Interviewer: The target is a two-component system response regulator from Bacteroidota.

Its sequence: MKHLPILIADDDEDDRFLIKAAFEECGSDIPLFFVQDGLELMQYLNNENAYTDASVYKQPSLILLDLNMPKKDGREIIQEMRANSNFKAIPIVVLSTSNAPSDIKTCYELGANSFITKPSSFEGLLEIIKNLQQFWFVTASLPQ

The starting minibinder: QKQPIRFFLYINPSEDEEDIEEIAEILAEVFDLTEEEREEVLETLRETRGDSEEQPRGLSEINRRILAR

The two are predicted to dock like this:
Amino acid sequence: MKHLPILIADDDEDDRFLIKAAFEECGSDIPLFFVQDGLELMQYLNNENAYTDASVYKQPSLILLDLNMPKKDGREIIQEMRANSNFKAIPIVVLSTSNAPSDIKTCYELGANSFITKPSSFEGLLEIIKNLQQFWFVTASLPQ
Amino acid sequence: QKQPIRFFLYINPSEDEEDIEEIAEILAEVFDLTEEEREEVLETLRETRGDSEEQPRGLSEINRRILAR
């Protein structure tokens, strides 16, 4: 059986492209789905709008979550997911340009599993993706 | 025990020592670290600051101890 997908939520088209490229460079066979804002993310999780086919748009095993997204930002997403019995166990890894202490504190208090500051290079992104895959899909037992 | 597993993989703090100290205090509070563990976090953050190209190391010793709790 294939792995359940990773859902990546990020409003920056260039960042979505680079994240996809990093997973491909790592040789990952984990399915990836991308959404561009918090509203679309919730539509995916609820199998609504463009995401009604639950055999295609399966519940993700992990979410990579940008904070500053339009319509519904990442902090709101963390809060809503942890309050919802259907989604509260899904790992949330924040991947953000921010390194502000207040953002880090808020994300962990809301229930994020990890906070990662986006690196400035593709090599840095590759290393993060390798470590994330190693931890969550090789070392750790994922909820579900 | 239905709380999600918490850890950190990579935080690239600014070169500002005050920010690094504040981040260490936040992590200590969030993860209920001892003073000794907080100092280890602080040392780790100092070793990675100012080099935005330095890569995450996966689970650190501190993360392993947090996960064992």
């Amino acid at each position: 059986m294939k792995h359940l997908p990773i859902l990546i939520a990020d409003d920056d088209e260039d960042d979505r492209f680079l994240i996809k490229a990093a997973f491909e460079e790592c040789g990952s066979d984990i399915p990836l789905f991308f959404v561009q804002d918090g509203l679309e993310l919730m539509q995916y999780l609820n199998n609504e709008n463009a995401y009604t086919d639950a055999s295609v748009y399966k519940q993700p095993s992990l979410i990579l979550l940008d904070l500053n997204m339009p319509k519904k930002d990442g902090r709101e997403i963390i809060q809503e997911m942890r309050a919802n019995s259907n989604f509260k166990a899904i790992p949330i890894v924040v991947l953000s340009t921010s390194n502000a202490p207040s953002d880090i504190k808020t994300c962990y208090e809301l229930g994020a599993n990890s906070f990662i500051t986006k690196p400035s290079s593709f090599e840095g992104l590759l290393e993060i993706i390798k470590n994330l895959q190693q931890f969550w899909f090789v070392t750790a037992s994922l909820p579900q | 025990q239905k709380q999600p597993i918490r850890f950190f993989l990579y935080i690239n703090p600014s070169e500002d020592e005050e920010d690094i100290e504040e981040i260490a205090e936040i992590l200590a509070e969030v993860f209920d670290l001892t003073e000794e563990e907080r100092e280890e976090v602080l040392e780790t953050l100092r070793e990675t600051r100012g080099d935005s190209e330095e890569q995450p190391r996966g689970l650190s010793e501190i993360n392993r101890r947090i996960l064992a709790r």

Designer: All structures and binding changes here are computed predictions, not laboratory measurements.

Interviewer: Does the binder's p.Pro56Ala variant lose affinity for the target?

Designer: No, predicted affinity is preserved. Alanine frees the backbone from proline's ring in helix 3, but neither version has a reliable placement on the target. The starting design remains the running best.

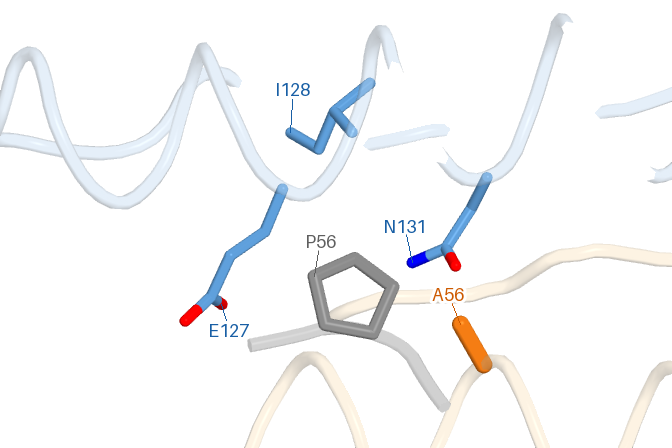
Binder mutation p.Pro56Ala, with the old side chain gray, the new one orange, and target Glu127, Ile128 and Asn131 blue. Dashes in these pictures mark polar contacts in a single prediction; a bond that most other predictions lack is treated as absent in the text.

Interviewer: After p.Ile26Asp, how well does this binder bind?

Designer: Less well than before, by prediction. A hydrophobic side chain in helix 1 becomes short and charged. Aspartate generally suits helices poorly, though no dependable contacts confirm that explanation.

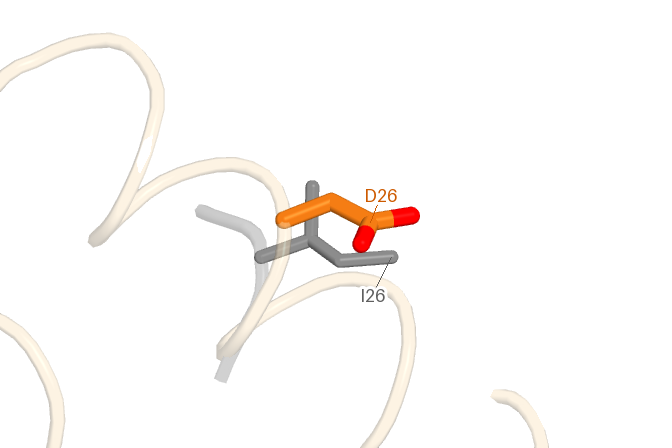
Mutation p.Ile26Asp, with no target residue close enough to draw.

Interviewer: Would p.Ser14Tyr with p.Phe31Glu be a gain or a loss for binding?

Designer: A predicted loss. A binder loop gains an aromatic ring, while helix 1 trades one for a charge. The placement stays uncertain, and neither mutation can be singled out.

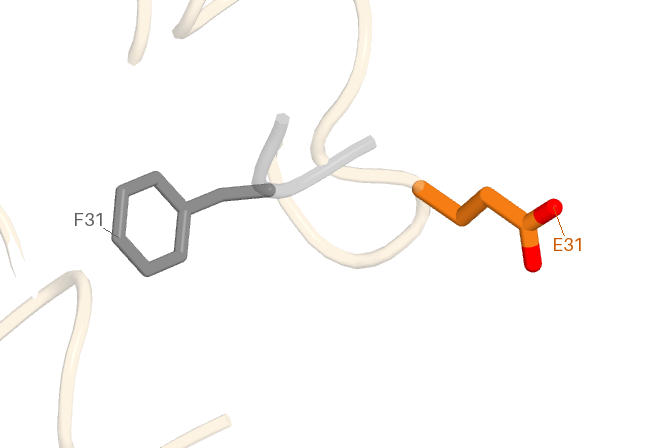
Mutation p.Phe31Glu, with no target residue nearby.

Interviewer: How would p.Tyr10Leu with p.Glu22Phe change engagement with the target?

Designer: The pair weakens modelled engagement. Leucine replaces an aromatic loop residue, and phenylalanine replaces an acid in helix 1. There are no trustworthy contacts to explain the decline.

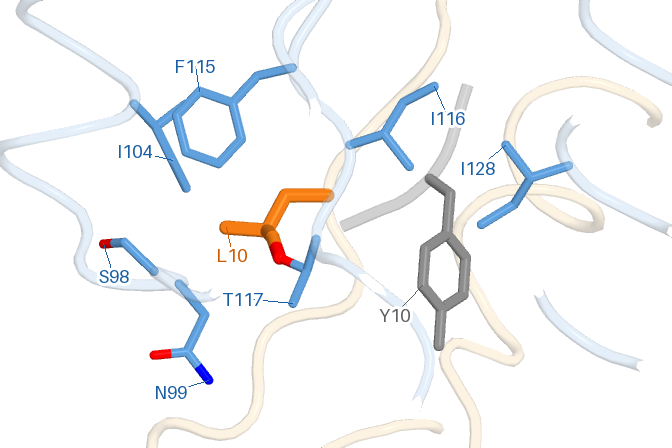
Mutation p.Tyr10Leu among target residues including Phe115, Ile116, Thr117 and Ile128.

Interviewer: Tell me whether p.Arg6Ser with p.Pro13His leaves binding better or worse than the running best.

Designer: Worse, as computed. One loop position loses a positive charge and another loses rigidity, but the complex is too uncertain to say which matters.

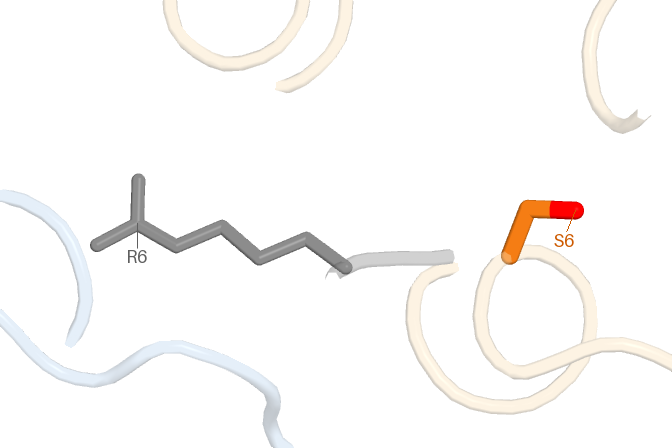
Mutation p.Arg6Ser, with no target residue within drawing range.

Interviewer: Does the variant with p.Lys2Gln and p.Glu53Ser lose affinity?

Designer: No, affinity is expected to hold. Neutral polar residues replace charges near the binder's amino terminus and in helix 3, still without a convincing binding arrangement.

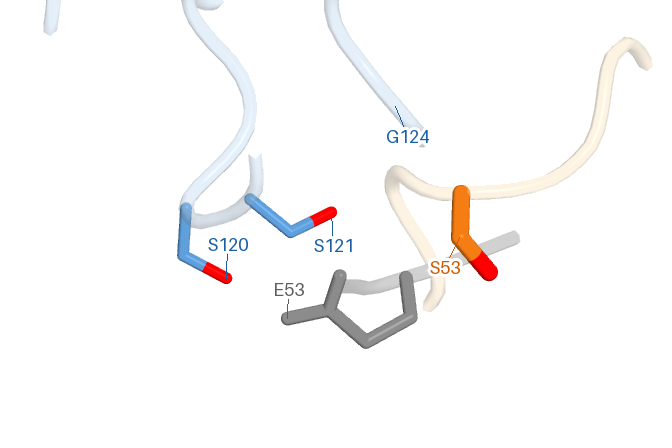
Mutation p.Glu53Ser with target Ser120, Ser121 and Gly124.

Interviewer: After p.Leu27Asp and p.Pro56His, how well does it bind?

Designer: About as well as before, the prediction suggests. Helix 1 gains an acid and helix 3 an imidazole ring, and the placement remains unresolved. The starting design is still the running best.

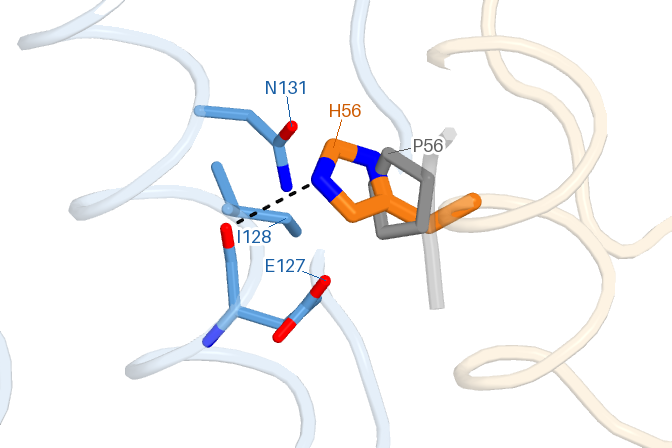
Mutation p.Pro56His with target Glu127, Ile128 and Asn131.

Interviewer: Would p.Ser52Glu with p.Asn63Phe be a gain or a loss?

Designer: A predicted gain, and the binder now has a well-defined position. Its loop residue Glu52 rests against target Pro119 and Ser120, and hydrogen-bonds to the backbones and side chains of target Ser120 and Ser121. A carboxylate reaches farther than serine and accepts several hydrogen bonds, which plausibly suits this target loop. Binder Phe63, in helix 3, makes no consistent target contact, but an indirect contribution is possible. Both mutations enter the running best.

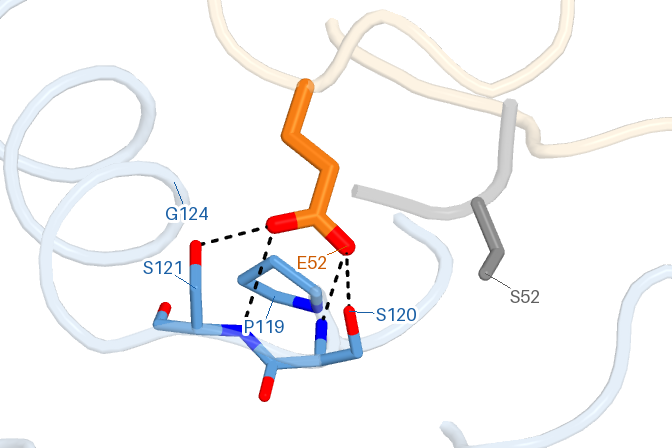
Mutation p.Ser52Glu with target Pro119, Ser120, Ser121 and Gly124.

Interviewer: How would p.Glu53Pro change engagement?

Designer: It greatly weakens predicted engagement, and the defined placement disappears. Binder Glu53 only grazes target Glu123 and Glu127, so lost contacts explain little. Proline may instead constrain the backbone in helix 3 and displace neighbouring Glu52.

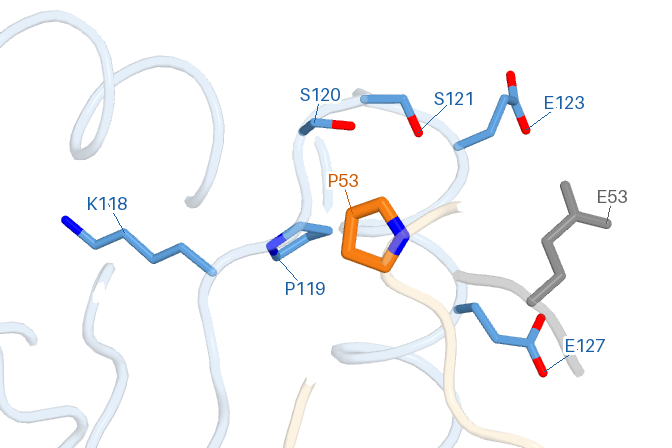
Mutation p.Glu53Pro with target residues including Ser120, Glu123 and Glu127.

Interviewer: Tell me whether p.Ile5Thr with p.Phe8Asp leaves binding better or worse.

Designer: Far worse in the prediction, with no reliable arrangement left. In the running best, binder Ile5 lies against target Phe135 and hydrogen-bonds through its backbone to target Asn113, while binder Phe8 meets target Phe115. Polar replacements probably fit these aromatic surfaces poorly, though their effects cannot be separated.

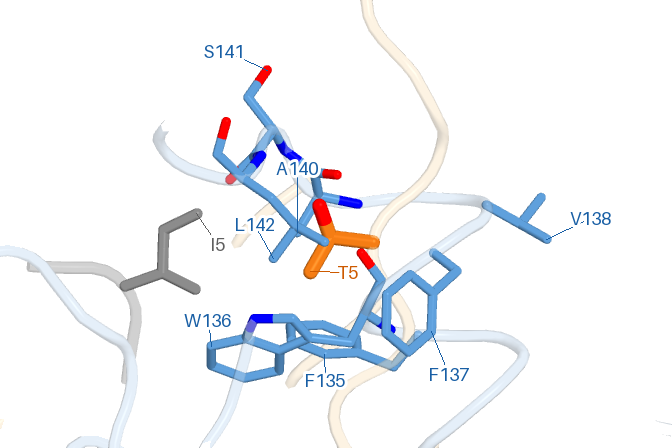
Mutation p.Ile5Thr with target residues including Phe135, Trp136 and Ala140.

Interviewer: Does the p.Tyr10Glu variant lose affinity?

Designer: Yes, predicted affinity falls sharply, and the placement becomes uncertain. Binder Tyr10 shares a backbone-to-backbone hydrogen bond with target Thr117 and nestles against that residue and target Ile128. Glutamate could make the same backbone bond, so the likely cost is trading the ring for a charge beside a nonpolar surface.

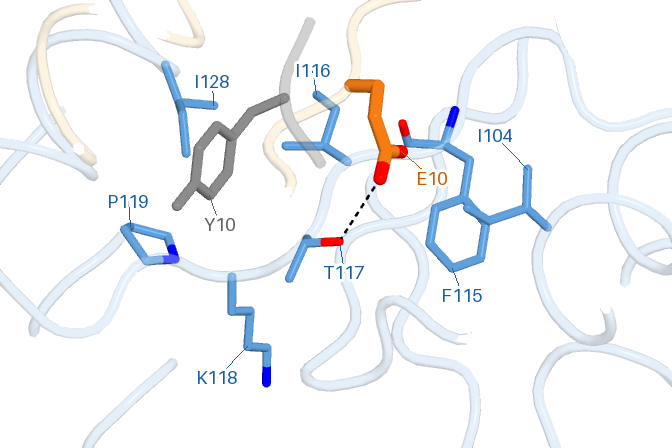
Mutation p.Tyr10Glu with target residues including Thr117, Pro119 and Ile128.

Interviewer: After p.Leu9Gly and p.Glu52Ser, how well does it bind?

Designer: Much less well, as modelled, and without a clear position. Glycine removes the side chain that binder Leu9 sets against target Ile116, Ile128 and Asn131. Serine probably cannot reproduce glutamate's bonds to target Ser120 and Ser121. Either loss, or both, could be responsible.

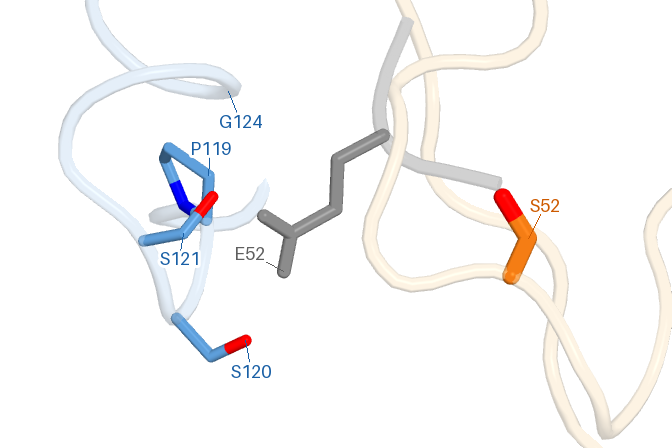
Mutation p.Glu52Ser with target Pro119, Ser120, Ser121 and Gly124.

Interviewer: Would p.Phe7Arg with p.Phe31Tyr be a gain or a loss?

Designer: A computed loss. Binder Phe7 sits against target Phe135, and its backbone hydrogen-bonds to target Tyr108, Asn113 and Ser114. Arginine there merely brushes target Asn113 and Trp136. Binder Tyr31 keeps phenylalanine's contact with target Tyr108 and adds a hydrogen bond to the backbone of target Asn113. The losses at position 7 may outweigh that bond, but neither mutation appears alone.

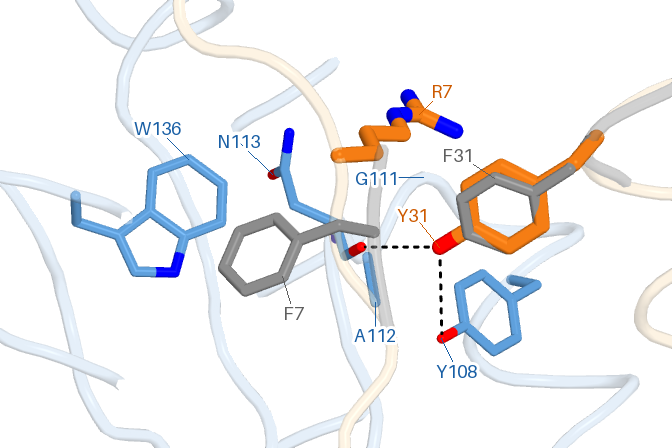
Mutations p.Phe7Arg and p.Phe31Tyr with target residues including Tyr108, Asn113 and Trp136.

Interviewer: How would p.Glu52Asn with p.Arg64Leu change engagement?

Designer: They are predicted to weaken it. Binder Asn52 only skims target Ser120, losing glutamate's hydrogen bonds. In helix 3, binder Leu64 settles against target Phe135, where arginine lightly touches target Asn131, Gln134 and Phe135. The lost bonds seem the likelier cause, although the pairing leaves that open.

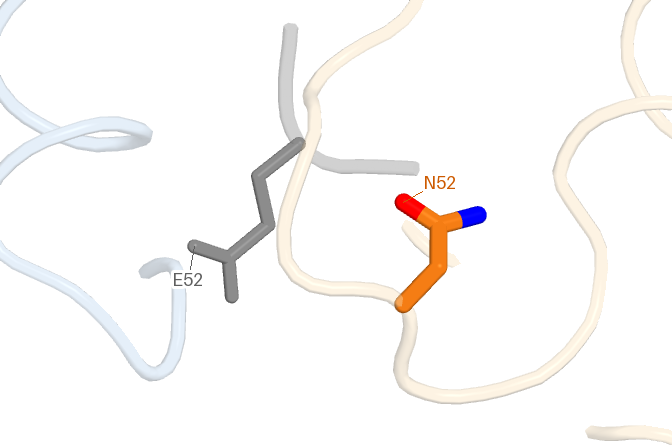
Mutation p.Glu52Asn, with no target residue near enough to show.

Interviewer: Tell me whether p.Ile23Thr leaves binding better or worse.

Designer: Much worse, by prediction, with no dependable placement. Binder Ile23 presses from helix 1 onto target Pro101 and Ile104. Smaller, more polar threonine probably covers that hydrophobic patch poorly. The running best still carries only p.Ser52Glu and p.Asn63Phe.

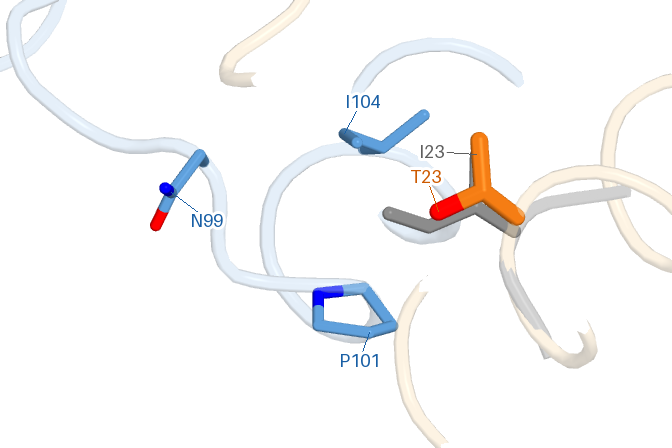
Mutation p.Ile23Thr with target Asn99, Pro101 and Ile104.

Interviewer: Does the p.Asn12Gly variant lose affinity?

Designer: No, it gains a great deal of predicted affinity and becomes the running best. The backbone of binder Asn12 hydrogen-bonds to target Asn99. With glycine, it bonds to target Thr117 instead, and the backbone of binder Pro13 takes over the Asn99 contact. Binder Phe7 also reaches target Leu132, and binder Leu9 reaches target Phe135. Glycine permits unusual backbone angles, which may let the whole loop fit more closely.

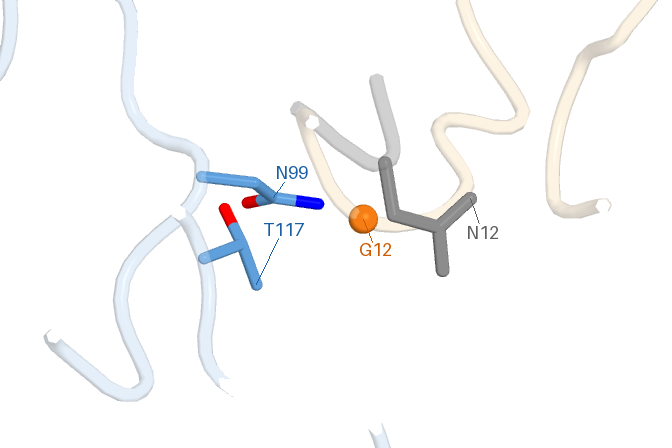
Mutation p.Asn12Gly with target Asn99 and Thr117.

Interviewer: Which design is best overall?

Designer: The one carrying p.Asn12Gly, p.Ser52Glu and p.Asn63Phe. It is predicted to bind far better than the start, with a confidently modelled interface.

Its sequence: QKQPIRFFLYIGPSEDEEDIEEIAEILAEVFDLTEEEREEVLETLRETRGDEEEQPRGLSEIFRRILAR

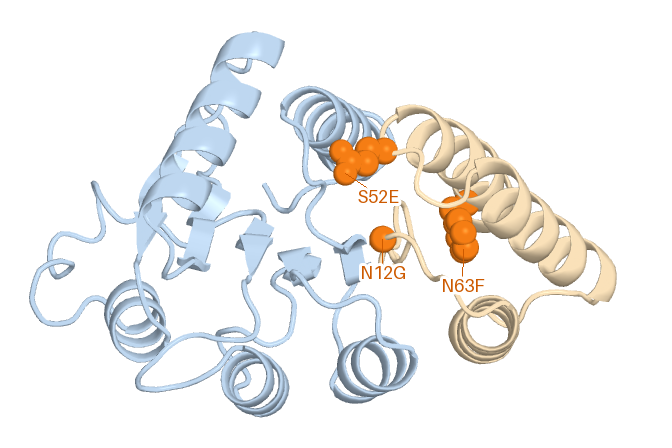
The final complex, with the target pale blue, the binder pale orange, and side chains that differ from the start as orange spheres.

Interviewer: What does this target want from a binder?

Designer: The predictions favor a loop that hydrogen-bonds through its backbone to target Asn113, Ser114 and Thr117 while presenting hydrophobic or aromatic side chains. Binder Ile5, Phe7 and Leu9 cover the area around target Phe135 and Trp136, binder Phe8 meets target Ile104, and binder Tyr10 meets target Ile128. Glycine is favored at binder position 12.

They also favor nonpolar residues along helix 1, with binder Ile23 on target Pro101 and Ile104, and binder Phe31 on target Tyr108. Glutamate appears to suit binder position 52, facing target Ser120 and Ser121, though that evidence comes from paired mutations.

The clearest things to avoid in the binder are glutamate at 10, threonine at 23 and proline at 53. Less directly, the predictions argue against putting charges at 7 and 8 or removing the side chain at 9.